# Minibinder interface with a Magnetococcales response regulator receiver protein

## The starting design

The starting design was a 93-residue minibinder that laid its second and third helices against a response regulator receiver protein from Magnetococcales. Every structure and every effect on binding described here came from computation, not experiment.

Target sequence: MATVLIIDDDMAVRELLRQILEDDGHDVTEASDGLEGVRSYQERQTDIIITDMLMPEKDGVEVIMELREFAPTARIIAISGGGRGLDAHFNLRVAEDFGAITTLAKPFTRNEVLAAVQSLLEIV

Starting binder sequence: MEKPKTLEEALELLKYIEENDIPPRQTALYFYWAYMKIAEKVDDPELLEDLQINYLFFAPRAKGKKAEGITEEEARKRFNKIVEKLKKYIAAQ

Predicted structure:
């Protein structure tokens, strides 16, 4: 059981992730944009952060950078999809450069989500 | 510098990166910001690929595979190609 913050402006993605994680016994907090996400983490630090990369206003790179600055041990999963010429693989590579530990491409499966969470919980 | 809101601002950001000696991490961030704006407004897979390759040159801690034999001269030539394409798109708006 872990506490997880989901940061994604897509309500359908947040709802899917919440269902997957809560069904596996995790405690979930949601944020609908990067600013809310950073503020939510500051108010209540969670074991894991899942952040989307492509968000209006404050994007996932900015979220990762800000979280890493004041919480250098933050455990961050970055998620991103393709579309509109954007390369999901490249976006996730950038996330790793800025401090995400694990990445997930959209669309993801239940097993991919749970495996990513488990891998971060087992980091020493 | 601020996140670009237009193709013109994205071009200015790329020029700023080339014309100034800024830290590598900040260079990578600014390049990615320009990339996101350009990808939003332009449907040109070759341009987007050139931007991705040049990101790898500017991000010295990048761990992915970069083009073998990529040199500063090759990166500058690719950068000029990117700038010229952007000018064309801006003029066509």

Along binder helix 2, R25, L29 and Y32 covered a hydrophobic surface formed by target V61, M65, F90, V94 and F98, and Y32 also hydrogen-bonded to target N91. Binder Y35 and A39 met L86 in a target loop. From helix 3, L48 touched target G85, Q52 rested on target F90, and Y55 lay across target F90 and V94 while hydrogen-bonding to D97. Binder K3 formed salt bridges with target D59 and E62, an acidic edge also contacted by binder W33 and M36.

## Helix 2 beside target F98

With the starting design as the baseline, R25->L kept predicted affinity about level. The arginine had leaned on target F98 and hydrogen-bonded to its backbone. Leucine kept the nonpolar contact without the bond, which suggested that the bond contributed little.

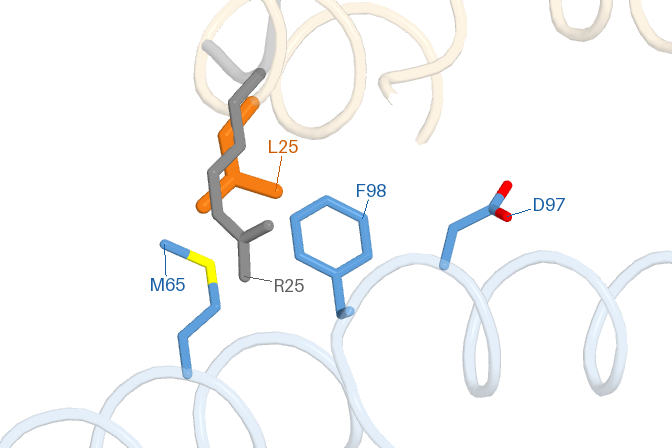
R25->L near target M65, D97 and F98, with the old side chain in gray, the new one in orange and target residues in blue. Each close-up shows one of several predicted models, with close polar atoms joined by dashes; the discussion ignores those that don't recur across predictions.

Swapping in R25->E left the design an about equally good binder in the model. Glutamate also lay against target F98 without the backbone bond. Even a charge reversal was tolerated, so charge seemed unimportant here. The starting design remained the running best.

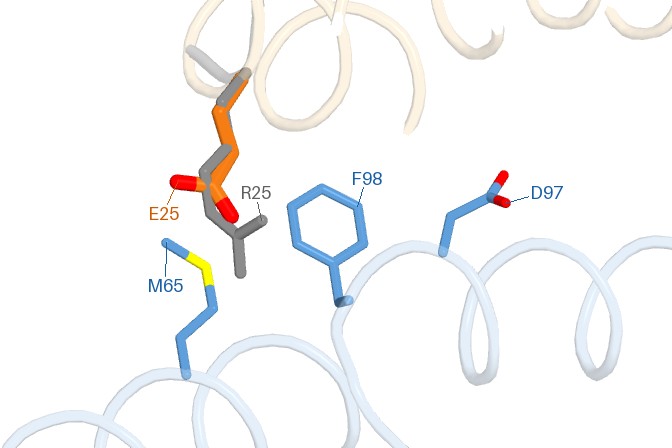
R25->E beside target M65, D97 and F98.

## Helix 3 and the target surface from F90 to F98

R25->V + A39->M + Y55->E weakened predicted binding and was dropped. Valine only grazed target M65, and methionine met target L86 as alanine had. Binder E55 still touched target F90 but lost the tyrosine's contact with V94 and its hydrogen bond to D97. Binder L29 also came off target F98. Replacing an aromatic ring with a carboxylate near an aspartate was a plausible cause, although the three swaps could not be separated.

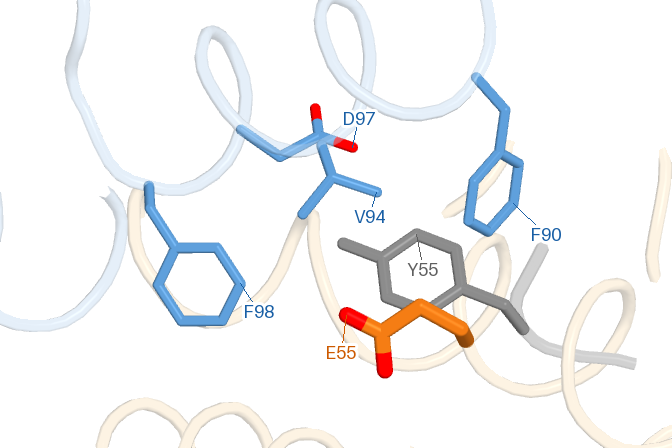
Y55->E with target F90, V94, D97 and F98.

Introducing L14->F + L48->Y + L56->D increased the binder's predicted affinity, and this mutant became the running best. Binder L56 had hardly reached target R93, whereas aspartate formed a salt bridge with it. Binder Y48 sat on target G85 as leucine had, and position 14, in helix 1, had no lasting target contact before or after. Target G85 also gained a backbone hydrogen bond from binder Y35 and a contact with A39. The new charge pair was the most obvious explanation, but no swap was tested alone.

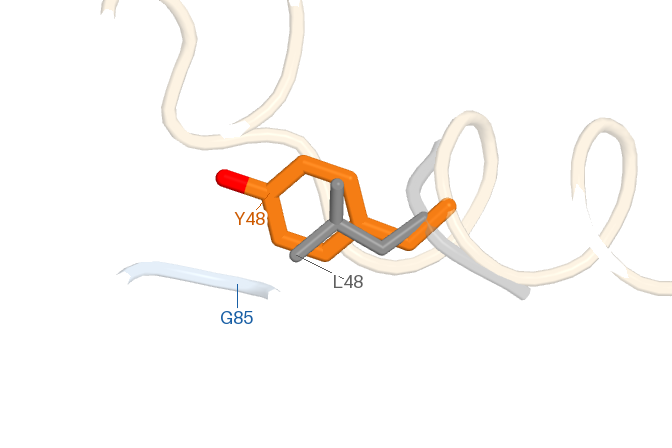
L48->Y next to target G85.

Y55->R strongly destabilized the modelled complex and was not kept. Arginine stayed on target F90 and made a salt bridge with D97, but it left V94 and brought its positive charge close to target R93. Binder Y32 lost its hold on target F90 and N91, and Y35 lost its bond to the target G85 backbone. The salt bridge apparently could not make up for the repulsion and the missing aromatic ring.

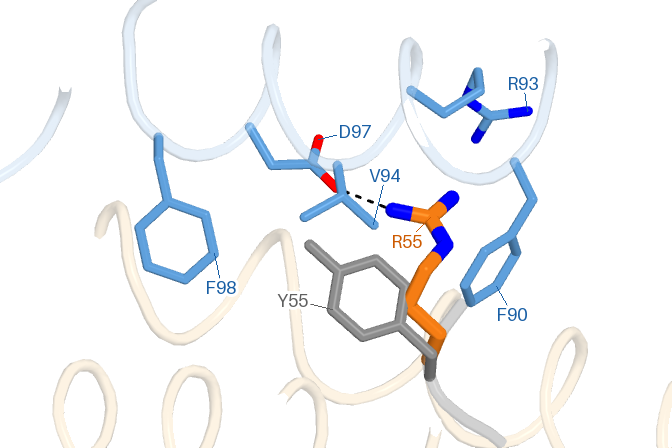
Y55->R among target F90, R93, V94, D97 and F98.

With the running best as the baseline, K3->Q + Y48->L + Y55->S lowered predicted affinity, so the mutant was set aside. Glutamine replaced the lysine's salt bridges to target D59 and E62 with hydrogen bonds and no longer reached the E57 backbone. Binder L48 still touched target G85. The small S55 retained target F90 but gave up V94 and D97. Either the lost charge or the lost ring could have been costly.

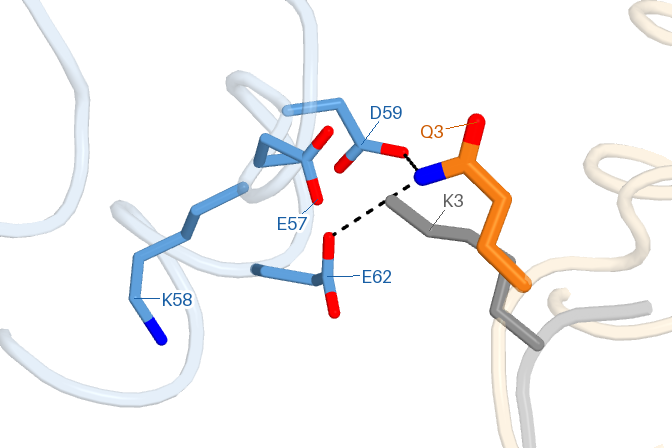
K3->Q facing target E57, K58, D59 and E62.

Swapping in Y32->I + Y48->F + Y55->L left a far weaker predicted binder, which was discarded. The model could not place it reliably on the target, so its contacts were unknown. In the running best, binder Y32 and Y55 both covered target F90 and V94 while hydrogen-bonding to N91 and D97, respectively. Aliphatic side chains offer neither a flat ring nor a hydroxyl, and losing both tyrosines may have removed the core of the interface.

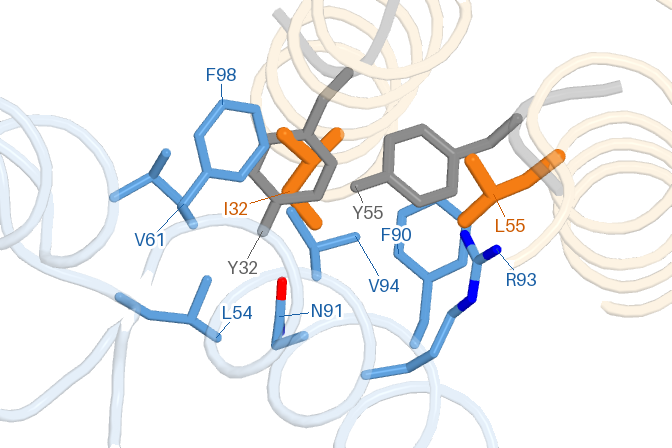
Y32->I and Y55->L with target residues including V61, F90, N91, V94 and F98.

Q52->L + Y55->I + K63->P weakened binding in the model and was not carried forward. The binder shifted on the target. Its L52 still met target F90, but I55 lay against D97 and F98 instead of F90 and V94, with no hydrogen bond. Binder K63 had formed a salt bridge with target D97 in the running best, whereas proline touched target R68. Proline may also have disturbed helix 3, so the loss could not be assigned to position 55 alone.

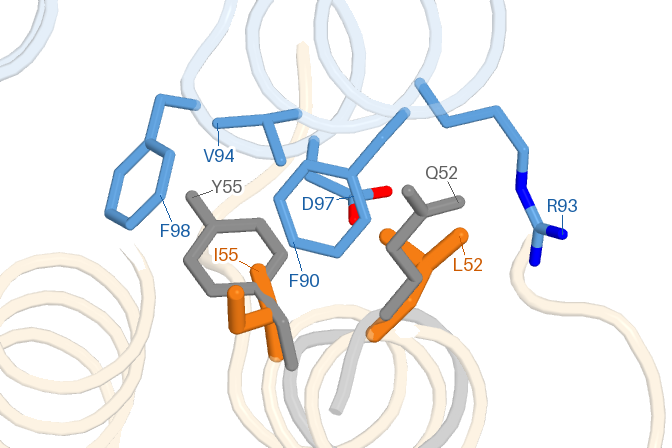
Y55->I and Q52->L near target F90, R93, V94, D97 and F98, with the old binder laid onto the new pose.

## The flanks at target L86 and F98

Introducing A39->V left predicted affinity essentially unchanged, and the running best kept its alanine. Valine touched the same target residues, G85 and L86, while binder Y35 slipped off L86. The extra bulk seemed to offer no net benefit against this loop.

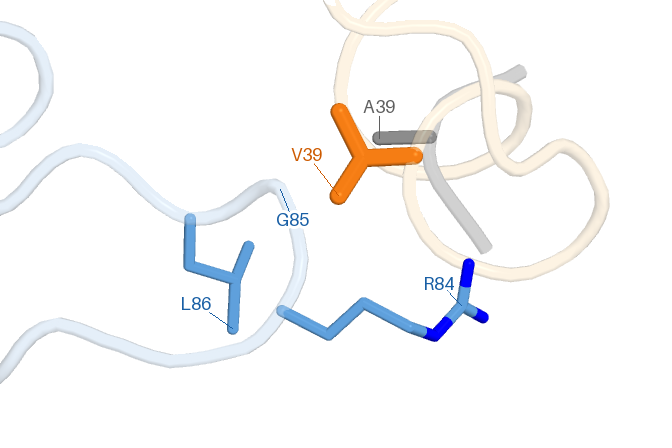
A39->V against target R84, G85 and L86.

A59->M stabilized the modelled complex and joined the running best. The alanine, on binder helix 3, had only brushed target D97. The longer, flexible methionine settled against both D97 and F98, probably extending the buried surface over the phenylalanine ring. Elsewhere, binder Y32 gained packing against target N91, and Y35 added a hydrogen bond to the target D87 backbone.

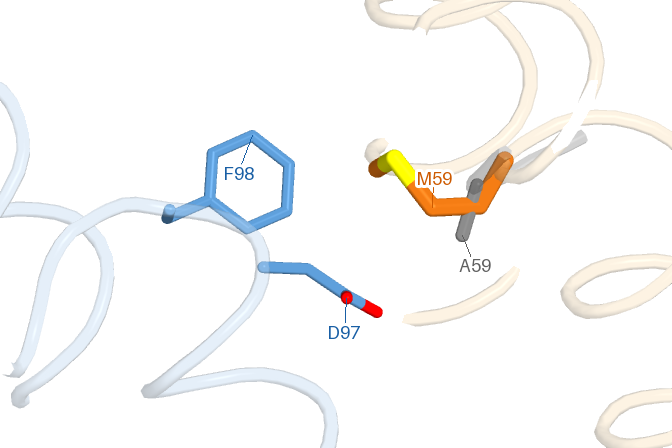
A59->M alongside target D97 and F98.

Relative to the new running best, Y35->A lowered computed affinity and was dropped. The tyrosine had rested on target L86 and F90 and hydrogen-bonded to the backbone of G85 and D87. Alanine scarcely reached L86. Binder Y48 and Q52 picked up contacts with the same target loop, but these apparently could not replace a ring that both filled the space and engaged the backbone.

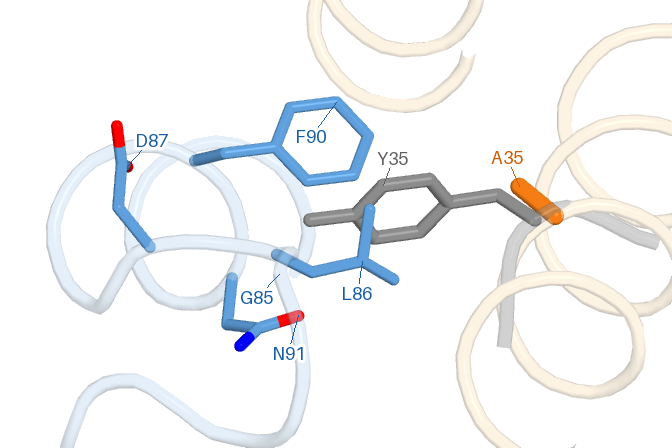
Y35->A with target G85, L86, D87, F90 and N91.

Swapping in L29->P gave a weaker predicted binder, so leucine stayed. Proline still touched target M65 and F98, but other helix 2 contacts rearranged: binder R25 came off target F98, and Y35 lost its bond to the target D87 backbone. Proline lacks the amide hydrogen that a helix uses for its own bonding, so strain in helix 2 was a reasonable inference.

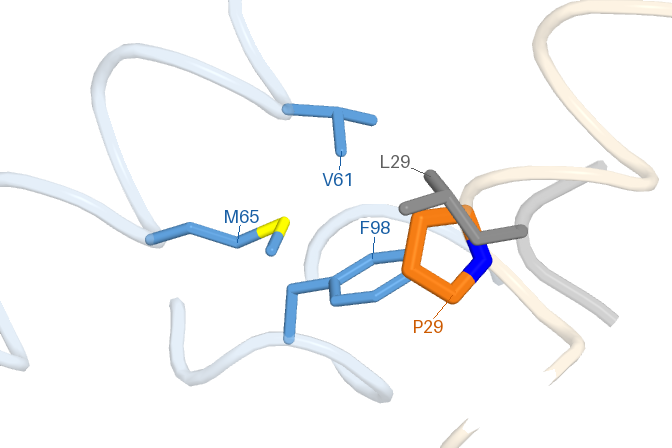
L29->P near target V61, M65 and F98.

## The binder scaffold and the target loops

L13->I weakened predicted binding and was not kept. Neither side chain, in binder helix 1, made persistent contact with the target. Binder Y32 lost packing against target N91, Y35 lost its bond to target D87, and binder D43 gained a contact with target R84. These indirect changes did not clearly explain the result.

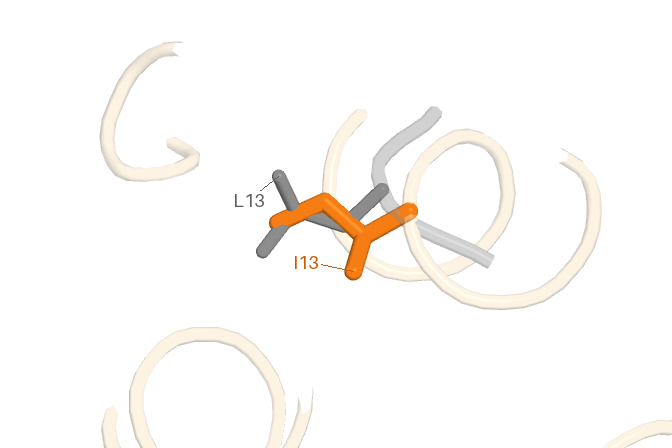
L13->I, with no target residue close enough to draw.

Introducing A39->E left computed affinity about where it was, and the running best stood. Glutamate traded contact with target L86 for G83, stayed on G85, and made hydrogen bonds with R84 and G85. Meanwhile, binder K63 lost its salt bridge to target D97, and binder R61 took one up at the price of approaching target R93. Gains and losses may have cancelled, and hydrogen bonds at an exposed loop must also compete with water.

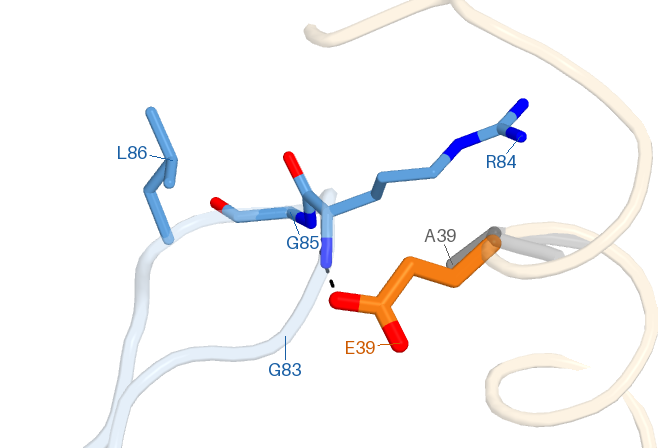
A39->E beside target G83, R84, G85 and L86.

P60->A stabilized the predicted complex and was carried into the running best. Neither residue had a lasting contact with the target, so the contacts offered no explanation. Alanine suits a helix much better than proline does, and it may have steadied the stretch of binder helix 3 that presented D56, M59 and K63.

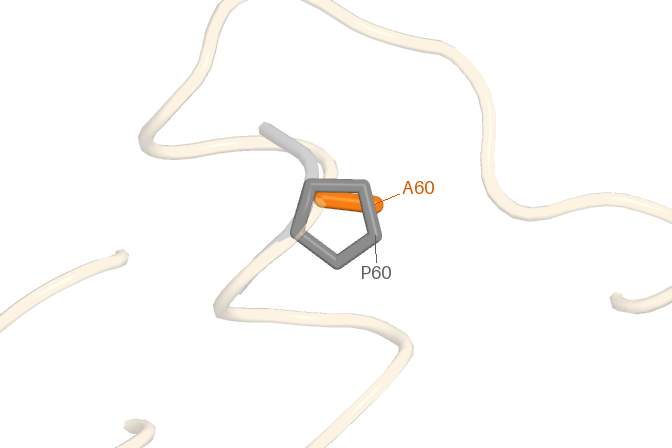
P60->A, with no target residue near enough to show.

Against that running best, K3->R + L29->Y + M59->V lowered predicted affinity, and none of the swaps was kept. Arginine held on to target D59 and the E57 backbone and added a bond to the target M55 backbone, but it lost E62. Binder Y29 kept the leucine's contacts and added target V61 and a hydrogen bond to target D59. The shorter binder V59 no longer reached target F98, and binder D56 came close to the like-charged target D97. These losses and the repulsion may have outweighed the gains, though no single swap could be blamed.

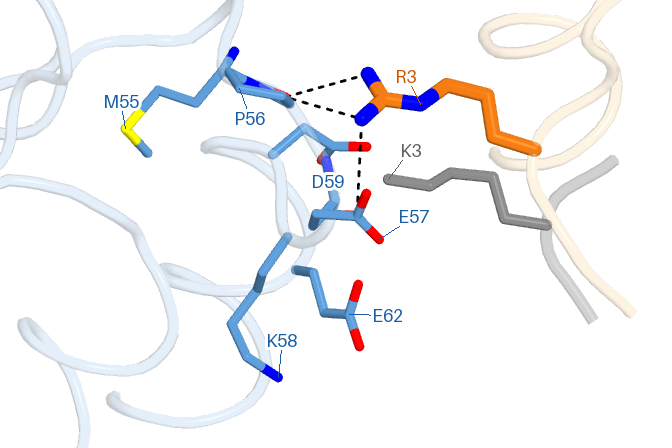
K3->R with target M55, P56, E57, K58, D59 and E62.

Swapping in Y35->H left an about equally good binder by prediction, and the running best kept its tyrosine. Histidine preserved the packing against target L86 and F90 and the hydrogen bond to the G85 backbone, though not the one to D87. Together with the alanine mutant, this suggested that a ring able to hydrogen-bond was sufficient and that the D87 bond was dispensable.

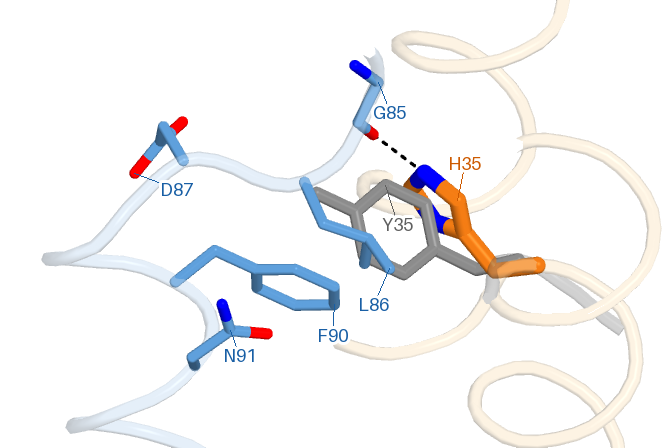
Y35->H among target G85, L86, D87, F90 and N91.

## The whole interface

The best design overall carried L14->F + L48->Y + L56->D + A59->M + P60->A. It was predicted to bind far better than the starting design, and its interface was modelled with confidence.

Final binder sequence: MEKPKTLEEALELFKYIEENDIPPRQTALYFYWAYMKIAEKVDDPELYEDLQINYDFFMARAKGKKAEGITEEEARKRFNKIVEKLKKYIAAQ

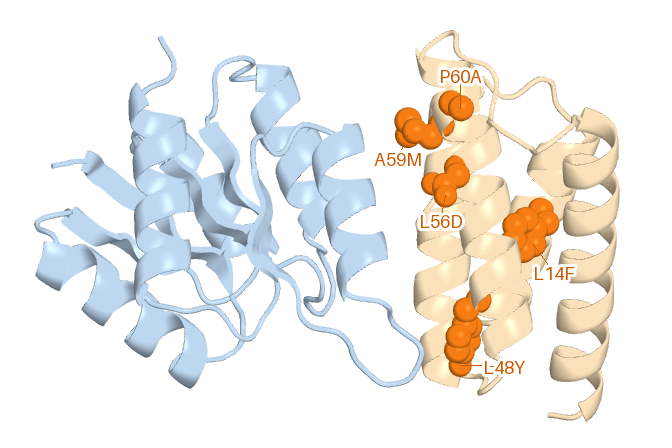
The final complex, with the target in pale blue, the binder in pale orange and the side chains that differ from the start as orange spheres.

The predictions favored aromatic side chains with polar groups over the target's F90 and V94 surface. Binder Y55 was the clearest case, since every mutant that replaced it fared worse, although only arginine was tested alone. Binder Y32 shared that surface but was changed only alongside other swaps. Binder position 35 was best served by a hydrogen-bonding ring, tyrosine or histidine, against target G85, L86 and F90.

Around this core, the favored design used hydrophobic side chains with enough reach, placing binder L29 on target M65 and F98 and binder M59 on target F98. It also matched charges, pairing binder K3 with target D59 and E62, binder D56 with target R93, and binder K63 with target D97, though no single swap established the value of these pairs. Binder positions 25 and 39 tolerated both nonpolar and acidic residues.

The predictions argued against proline at binder positions 29 and 60, against stripping the rings from positions 35 and 55, and against putting a positive charge at position 55, next to target R93. They also favored leaving binder L13 alone, even though it lay away from the interface.